A valine wedged between two lysines marks the site, a hydrophobic side chain in a charged loop of the target, Protein YjdM C-terminal domain-containing protein. The binder is a nanobody, and its three binding loops are CDR1, CDR2 and CDR3. All structures and substitution effects here come from computer prediction, not measurement.

Target sequence: MDVKDSNGNLLAEGDSVTLIKDLKVKGSSLTLKRGTVVKNIRLTNSPAEIEGRAGGSTMVLKTEFLKKA

Starting nanobody: EVQLVESGGGLVQPGRSLTLSCAASGSTISTGVMGWYRQAPGKQRELVAAILGSRTYDADSVKGRFTISRDNAKNSIYLQMNSLRPEDTALYYCARILLNSDDPAYWGQGTQVTVSS

Folding the sequences together gives this model.
Amino acid sequence: MDVKDSNGNLLAEGDSVTLIKDLKVKGSSLTLKRGTVVKNIRLTNSPAEIEGRAGGSTMVLKTEFLKKA
Amino acid sequence: EVQLVESGGGLVQPGRSLTLSCAASGSTISTGVMGWYRQAPGKQRELVAAILGSRTYDADSVKGRFTISRDNAKNSIYLQMNSLRPEDTALYYCARILLNSDDPAYWGQGTQVTVSS
């Protein structure tokens, strides 16, 4: 199972990624800004997501919103 | 799989308080964004409050009256509702929120809050 960033680059445990766009809780002021770096990612059972710390929380983030740093 | 179970609803008089609870099972709620939505009869579901890490949001309609909180040790989130008004009457849902999405990843079944004399 290959996990790829938004550009098709492979992601692995421990990689760093950058948000390619603002990610927000729709209808609110809560936003993770484009360019936020998420270090030391973990892979999940899904090829479309990774897990990492952002915004002070462990987040599950869709790879379509990420690029390998 | 994640299950969210809301509790704490009921019939209360205007001006009173309630605390809603949402217990998660099958996963911890420390990951991602959690929130409370409500839906009154004949109306669209609306986001009432959300929590992301230590940051919180509450809607203008409830600002100063409702407070969301999270207790990771109890794997739960709460909604403290003070100064309840009849217009707060709705079915309240706990949800795990996806960023940049109109639809949450998971919903609970909801707990009814009715504010009436």

Numbering runs sequentially along each chain and follows no antibody scheme. Every substitution is made in the nanobody, and each design is built on and compared with the running best, initially the starting sequence.

## Design 1: Position 31

Problem: What does serine in place of Thr31 do in CDR1?

Solution: Predicted binding is about the same, and threonine stays. Both side chains rest against the target's Thr58, so threonine's extra methyl group seems to add little.

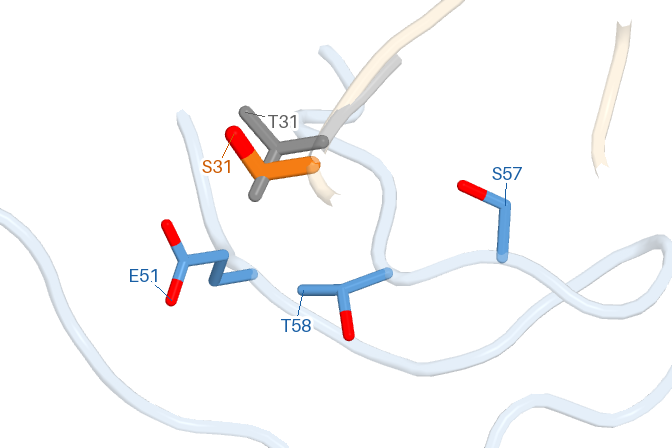
Serine in place of Thr31 near target Ser57 and Thr58, with the old side chain gray, the new one orange and target residues blue. Only one of the repeated predictions is pictured each time, with dashes for its possible hydrogen bonds; a bond that most other predictions lack is treated as absent in the text.

## Design 2: Position 99

Problem: In CDR3, how does isoleucine fare in place of its isomer, Leu99?

Solution: It is predicted to bind worse and is dropped. Leucine nestles among target Leu23, Lys24, Val25, Leu32 and Met59, whereas the variant cannot be placed reliably. Isoleucine branches closer to the backbone, a shape that may fit this largely hydrophobic pocket poorly.

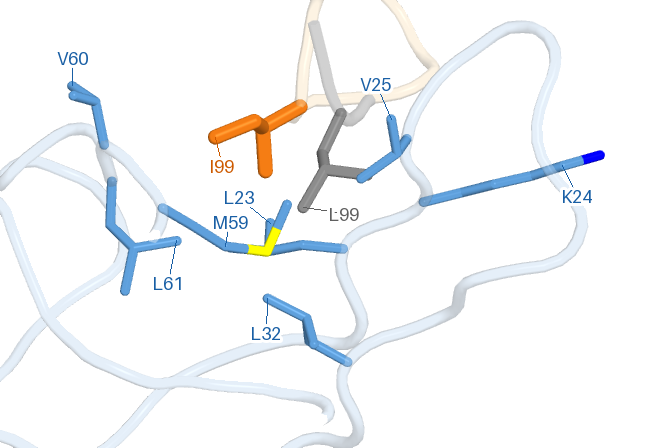
Isoleucine in place of Leu99, with target Leu23, Val25, Leu32 and Met59.

## Design 3: Position 100

Problem: Aspartate in place of Asn100 adds a negative charge to CDR3. What follows?

Solution: The design comes out level in the prediction and is not kept. Aspartate gains a salt bridge to target Lys21 but loses asparagine's side-chain hydrogen bonds to the backbone of target Asp22 and Lys24, perhaps an even trade.

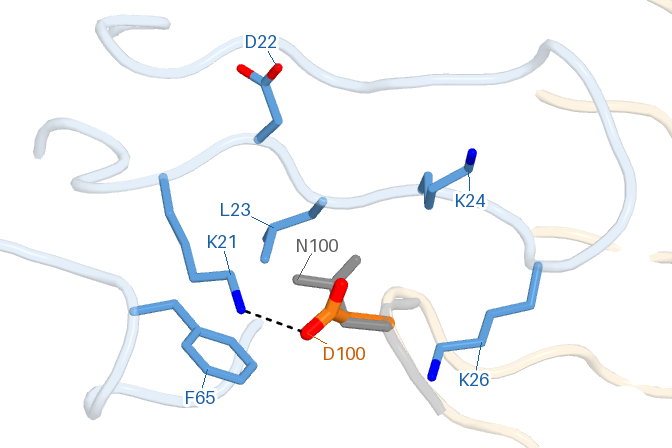
Aspartate in place of Asn100, with target Lys21, Asp22, Leu23 and Lys24.

## Design 4: Positions 51 and 57

Problem: How does CDR2 respond to tyrosine in place of Ile51 and valine in place of Tyr57?

Solution: The pair is predicted to destabilize the complex and is discarded. Tyr57 lies against target Ser28 and Leu30 and hydrogen-bonds to the backbone of target Gly27, while Ile51 only grazes that leucine. The variant's placement is uncertain. Valine lacks tyrosine's reach and hydroxyl, but either substitution could be responsible.

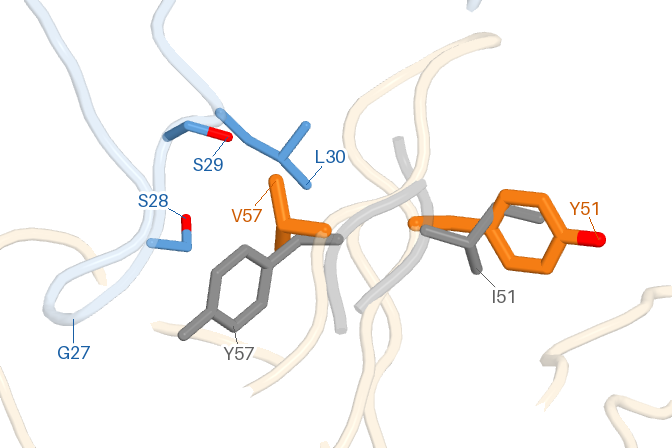
Tyrosine in place of Ile51 and valine in place of Tyr57, overlaid on the earlier pose beside target Gly27 through Leu30.

## Design 5: Positions 32, 57 and 99

Problem: What if all three loops change, with isoleucine in place of Gly32, alanine in place of Tyr57 and isoleucine in place of Leu99?

Solution: The combination is computed to be unfavorable, and the running best stands. Gly32 ordinarily shares a backbone hydrogen bond with target Thr58, and the other two residues grip the target's loop, but no dependable pose emerges here. Ile99 is unfavorable alone, so the others' share is unknown.

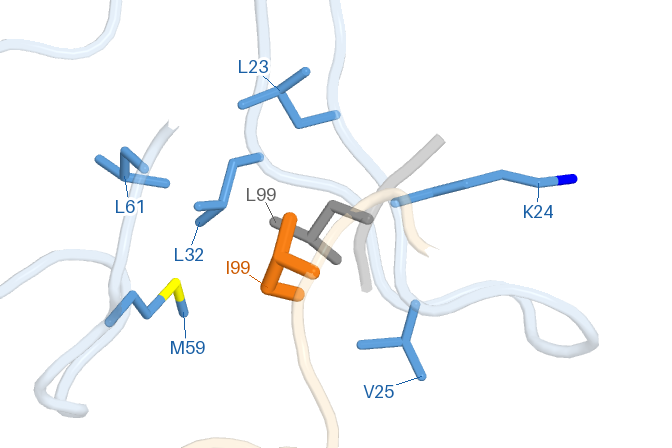
Isoleucine in place of Leu99, with target Leu23, Val25, Met59 and Leu61.

## Design 6: Position 50

Problem: What comes of tyrosine in place of Ala50 in CDR2?

Solution: It is predicted to impair binding severely, so alanine stays. Alanine only brushes target Val25 and Leu30, and the variant has no trustworthy pose. Light contact need not mean spare room, and the ring probably crowds the interface.

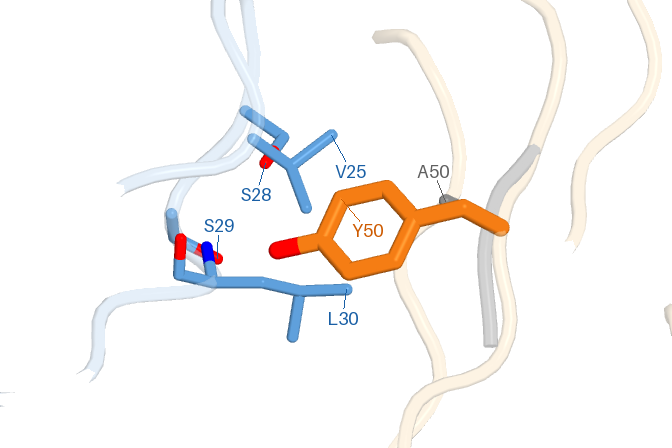
Tyrosine in place of Ala50, overlaid on the earlier pose beside target Val25, Ser28 and Leu30.

## Design 7: Position 56

Problem: Valine in place of Thr56 exchanges a CDR2 hydroxyl for a methyl. Does it matter?

Solution: Predicted binding hardly moves, and threonine remains. These similarly shaped residues both just skim target Leu30, as suits a peripheral position.

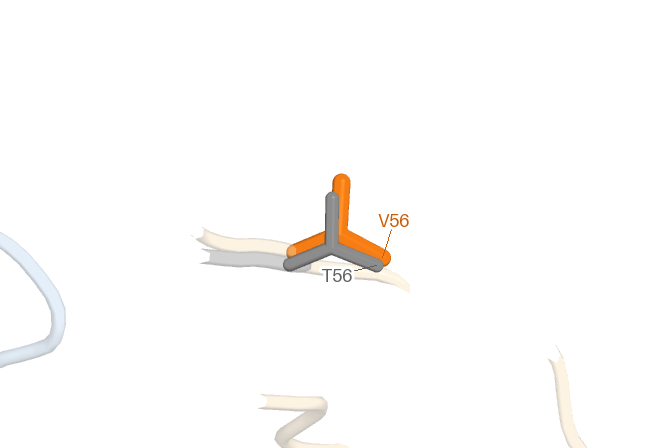
Valine in place of Thr56, with no target residue close enough to draw.

## Design 8: Positions 55 and 56

Problem: What about threonine in place of Arg55 with isoleucine in place of Thr56?

Solution: This design comes out behind in the prediction and is set aside. Arg55 donates a hydrogen bond to the backbone of the target's Thr31, which a short threonine may not reach. That is only an inference, since the new pose is uncertain and two residues change together.

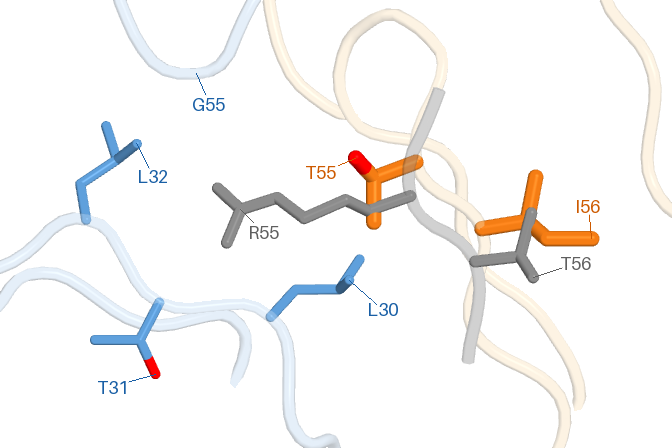
Threonine in place of Arg55 and isoleucine in place of Thr56, with target Leu30, Thr31 and Leu32.

## Design 9: Position 100

Problem: Glutamine in place of Asn100 lengthens the side chain by one carbon. What is the effect?

Solution: The prediction is essentially unchanged, so glutamine is not adopted. It gives up the hydrogen bond to target Asp22 and reaches target Phe65, while preserving contact with target Leu23 and the bonds to the backbone of target Lys24.

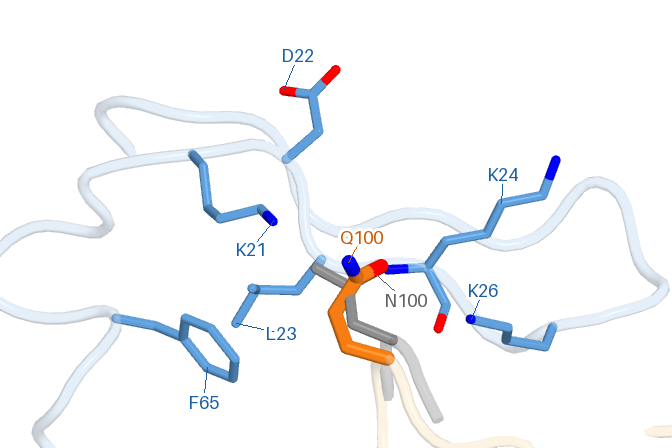
Glutamine in place of Asn100, with target Asp22, Leu23, Lys24 and Phe65.

## Design 10: Positions 98 and 100

Problem: What happens when isoleucine in place of Leu98 accompanies aspartate in place of Asn100?

Solution: The pair is predicted to stabilize the complex, and this becomes the running best. Leu98 has no consistent partner, but Ile98 leans on target Lys62. Asp100 forms a salt bridge with target Lys21 and meets target Phe65. Backbone hydrogen bonds to target Ser57 and Thr58 also shift, from the binder's Ser30 and Gly32 to its Thr31 and Gly53. Since aspartate alone is neutral, the gain likely requires isoleucine.

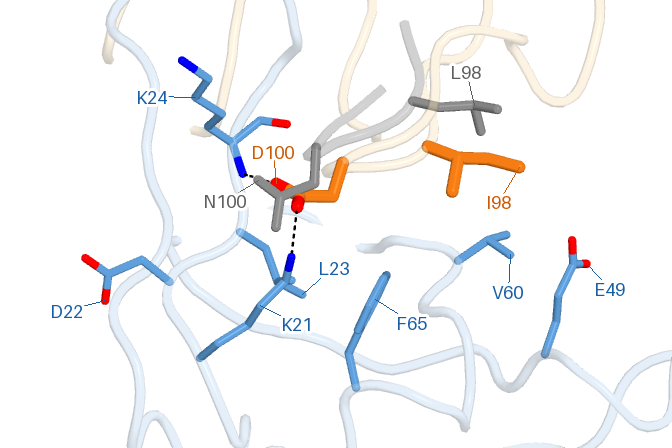
Isoleucine in place of Leu98 and aspartate in place of Asn100, with target Lys21, Lys24, Val60 and Phe65.

## Design 11: Positions 53 and 100

Problem: How does the interface take tyrosine in place of both Gly53 and Asp100?

Solution: The design is predicted to bind far worse and is dropped. In the running best, Gly53 bonds through its backbone to target Ser57, and Asp100 engages target Lys21 and Lys24. The variant cannot be positioned with confidence, and either ring might be too bulky.

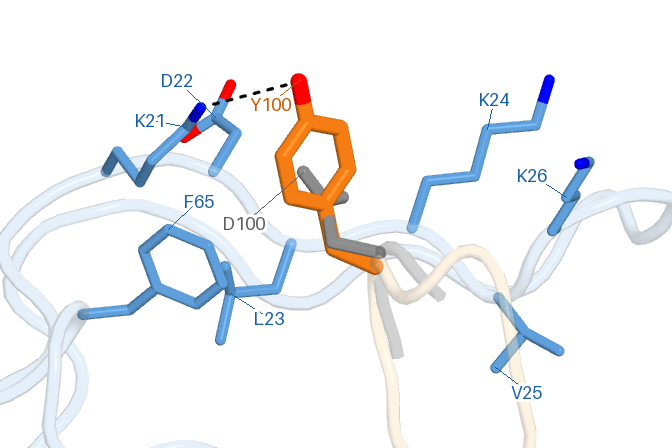
Tyrosine in place of Asp100, with target Lys21, Leu23, Lys24 and Phe65.

## Design 12: Positions 50 and 52

Problem: Valine in place of both Ala50 and Leu52 enlarges one CDR2 residue and shrinks another. What is the balance?

Solution: It is computed to be unfavorable, and neither is kept. Val50 meets target Gly27, while Val52 retains target Leu30 but loses target Gly55. Despite new contacts from the binder's Leu47 and Leu99, its Thr31, Arg55 and Tyr57 each lose a hydrogen bond, suggesting a shifted, poorer fit.

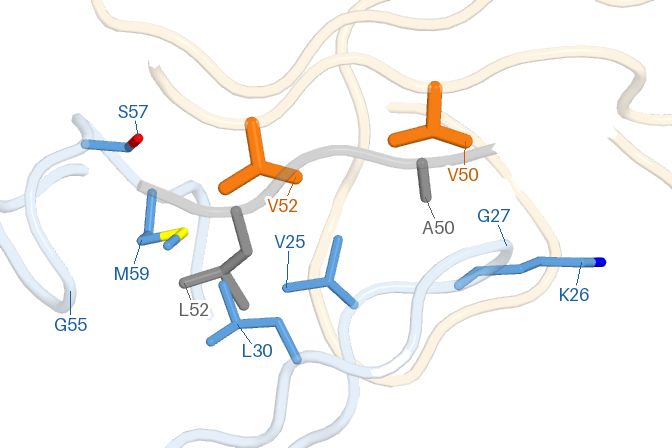
Valine in place of Ala50 and Leu52, with target Gly27, Leu30 and Gly55.

## Design 13: Position 96

Problem: What does tyrosine in place of Arg96 do at the base of CDR3?

Solution: It is predicted to improve binding and joins the running best. Arginine makes a salt bridge with target Glu51 and a hydrogen bond to the backbone of target Thr58, whereas tyrosine simply rests on target Val60. Arginine's bonds may not repay the cost of pulling its charge away from water.

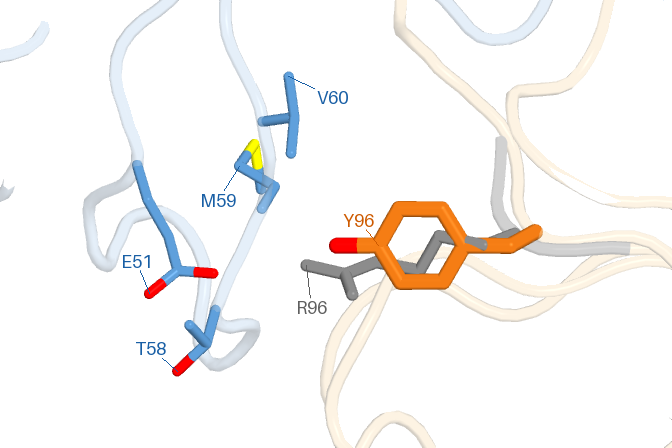
Tyrosine in place of Arg96, with target Glu51, Thr58 and Val60.

## Design 14: Position 99

Problem: How does an aromatic side chain fare, with phenylalanine in place of Leu99?

Solution: It comes out far behind in the prediction, and leucine stays. Leucine's seat among target Leu23, Val25, Leu32 and Met59 gives way to an unreliable pose. With isoleucine also disfavored, this pocket appears to select for shape as well as hydrophobicity.

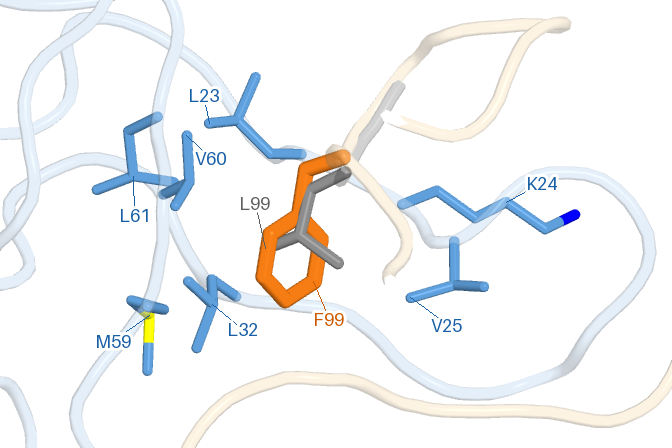
Phenylalanine in place of Leu99, with target Leu23, Val25, Leu32 and Met59.

## Design 15: Positions 55, 56 and 96

Problem: What results from glutamine in place of Arg55, glutamate in place of Thr56 and isoleucine in place of Tyr96?

Solution: The design is predicted to bind better, and all three carry forward. Gln55 preserves the bond to the backbone of target Thr31, Glu56 stays peripheral, and Ile96 has no lasting contact. Elsewhere, the binder's Ser30, Gly32 and Leu52 gain contacts with target Met59, Thr58 and Thr31, respectively, while contacts with target Gly55 and Ser57 lapse. A more negative binder may suit the lysine-rich loop, but no single substitution can be credited.

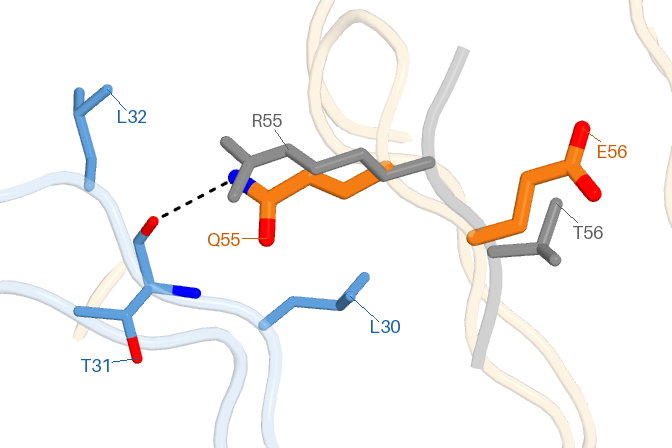
Glutamine in place of Arg55 and glutamate in place of Thr56, with target Leu30, Thr31 and Leu32.

## Design 16: Positions 57 and 102

Problem: Where do leucine in place of Tyr57 and glycine in place of Asp102 lead?

Solution: They are predicted to destabilize the complex greatly and are discarded. Leu57 still touches target Ser28 and Leu30 but has no hydroxyl to bond with target Gly27. Gly102 forfeits the salt bridge to target Lys26. Either polar link, or both, may matter for holding this loop.

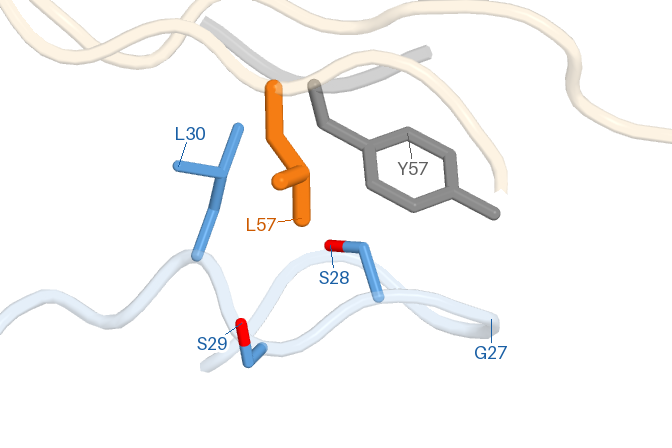
Leucine in place of Tyr57, with target Gly27, Ser28 and Leu30.

## Design 17: Positions 29 and 96

Problem: What is the effect of phenylalanine in place of Ile29 with arginine in place of Ile96?

Solution: Together they are predicted to impair binding, so the running best holds. Position 29 stays marginal, and arginine now only grazes target Glu51 and Val60. The binder's Ser30 gains a hydrogen bond to target Thr58 as the binder's Thr31 loses one. These contacts explain little, though the result agrees with the earlier preference against Arg96.

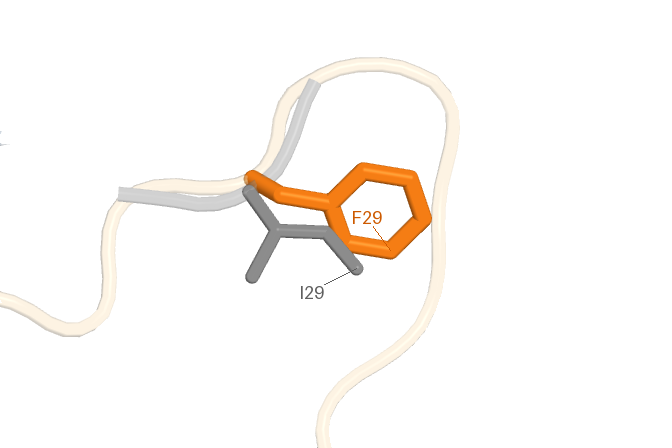
Phenylalanine in place of Ile29, with no target residue near enough to show.

## Design 18: Positions 53 and 98

Problem: What do alanine in place of Gly53 and threonine in place of Ile98 bring?

Solution: The pair is computed to be strongly unfavorable and is not kept. Thr98 retains isoleucine's contact with target Lys62 but loses target Val60, while Ala53 lightly brushes target Gly55, Ser57 and Met59. Lost hydrophobic packing could be the cause, as could a CDR2 turn that needs glycine's flexibility.

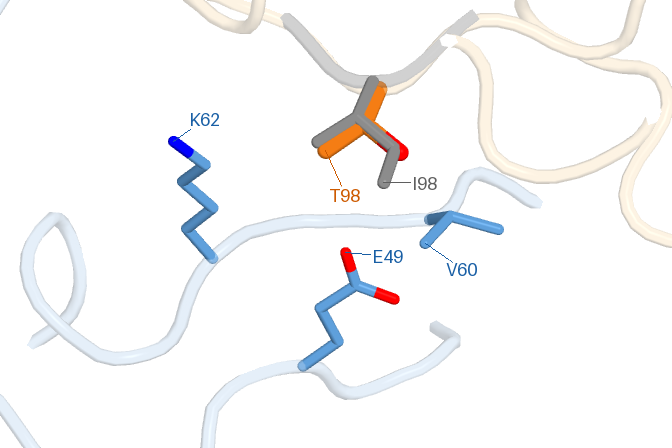
Threonine in place of Ile98, with target Glu49, Val60 and Lys62.

## Design 19: Position 100

Problem: Asparagine in place of Asp100 removes a charge. How does the complex respond?

Solution: The two designs are roughly tied in the prediction, and aspartate remains. The salt bridge to target Lys21 disappears, but contacts with target Leu23, Lys24 and Phe65 persist. The bridge seems dispensable, which again points to Ile98 as the source of the gain in design 10.

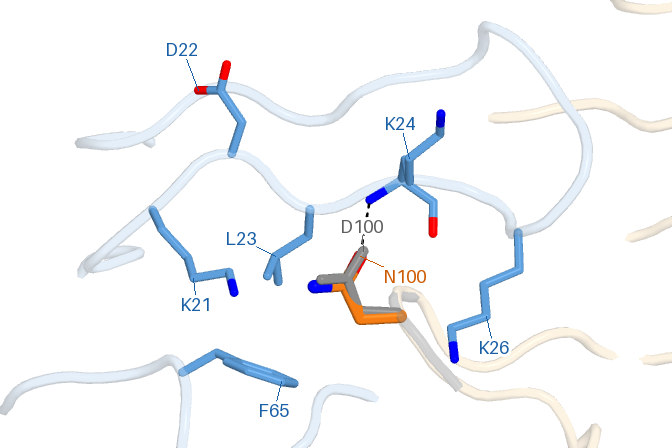
Asparagine in place of Asp100, with target Lys21, Leu23, Lys24 and Phe65.

## What the target favors

The overall best is design 15, with Gln55, Glu56, Ile96, Ile98 and Asp100. It is predicted to bind far better than the start, and its modelled interface is moderately confident.

Its sequence: EVQLVESGGGLVQPGRSLTLSCAASGSTISTGVMGWYRQAPGKQRELVAAILGSQEYDADSVKGRFTISRDNAKNSIYLQMNSLRPEDTALYYCAIIILDSDDPAYWGQGTQVTVSS

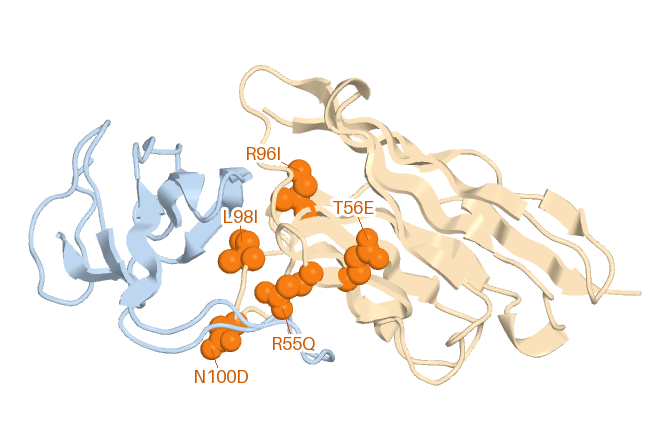
The whole complex, with the target pale blue, the binder pale orange and side chains that differ from the start as orange spheres.

In CDR3, the predictions favor leucine at 99, seated among target Leu23, Val25, Leu32 and Leu61, and isoleucine at 98 against target Val60 and Lys62. Position 100 accepts asparagine, aspartate or glutamine, each bonding to the backbone of target Lys24. An uncharged residue appears preferable to arginine at 96, even at the price of a salt bridge.

Designs with several substitutions suggest, less firmly, keeping Tyr57 and Asp102 to hold target Gly27 and Lys26, Leu52 for packing, and a long hydrogen-bond donor at 55 for the backbone of target Thr31. CDR1 pairs backbone to backbone with target Thr58, and the binder's positions 31 and 56 tolerate conservative changes.

The predictions argue against a large ring at 50, against isoleucine or phenylalanine at 99 and, more tentatively, against replacing Gly53. Overall, they favor closely fitted aliphatic side chains at the center, surrounded by hydrogen bonds to the target's backbone.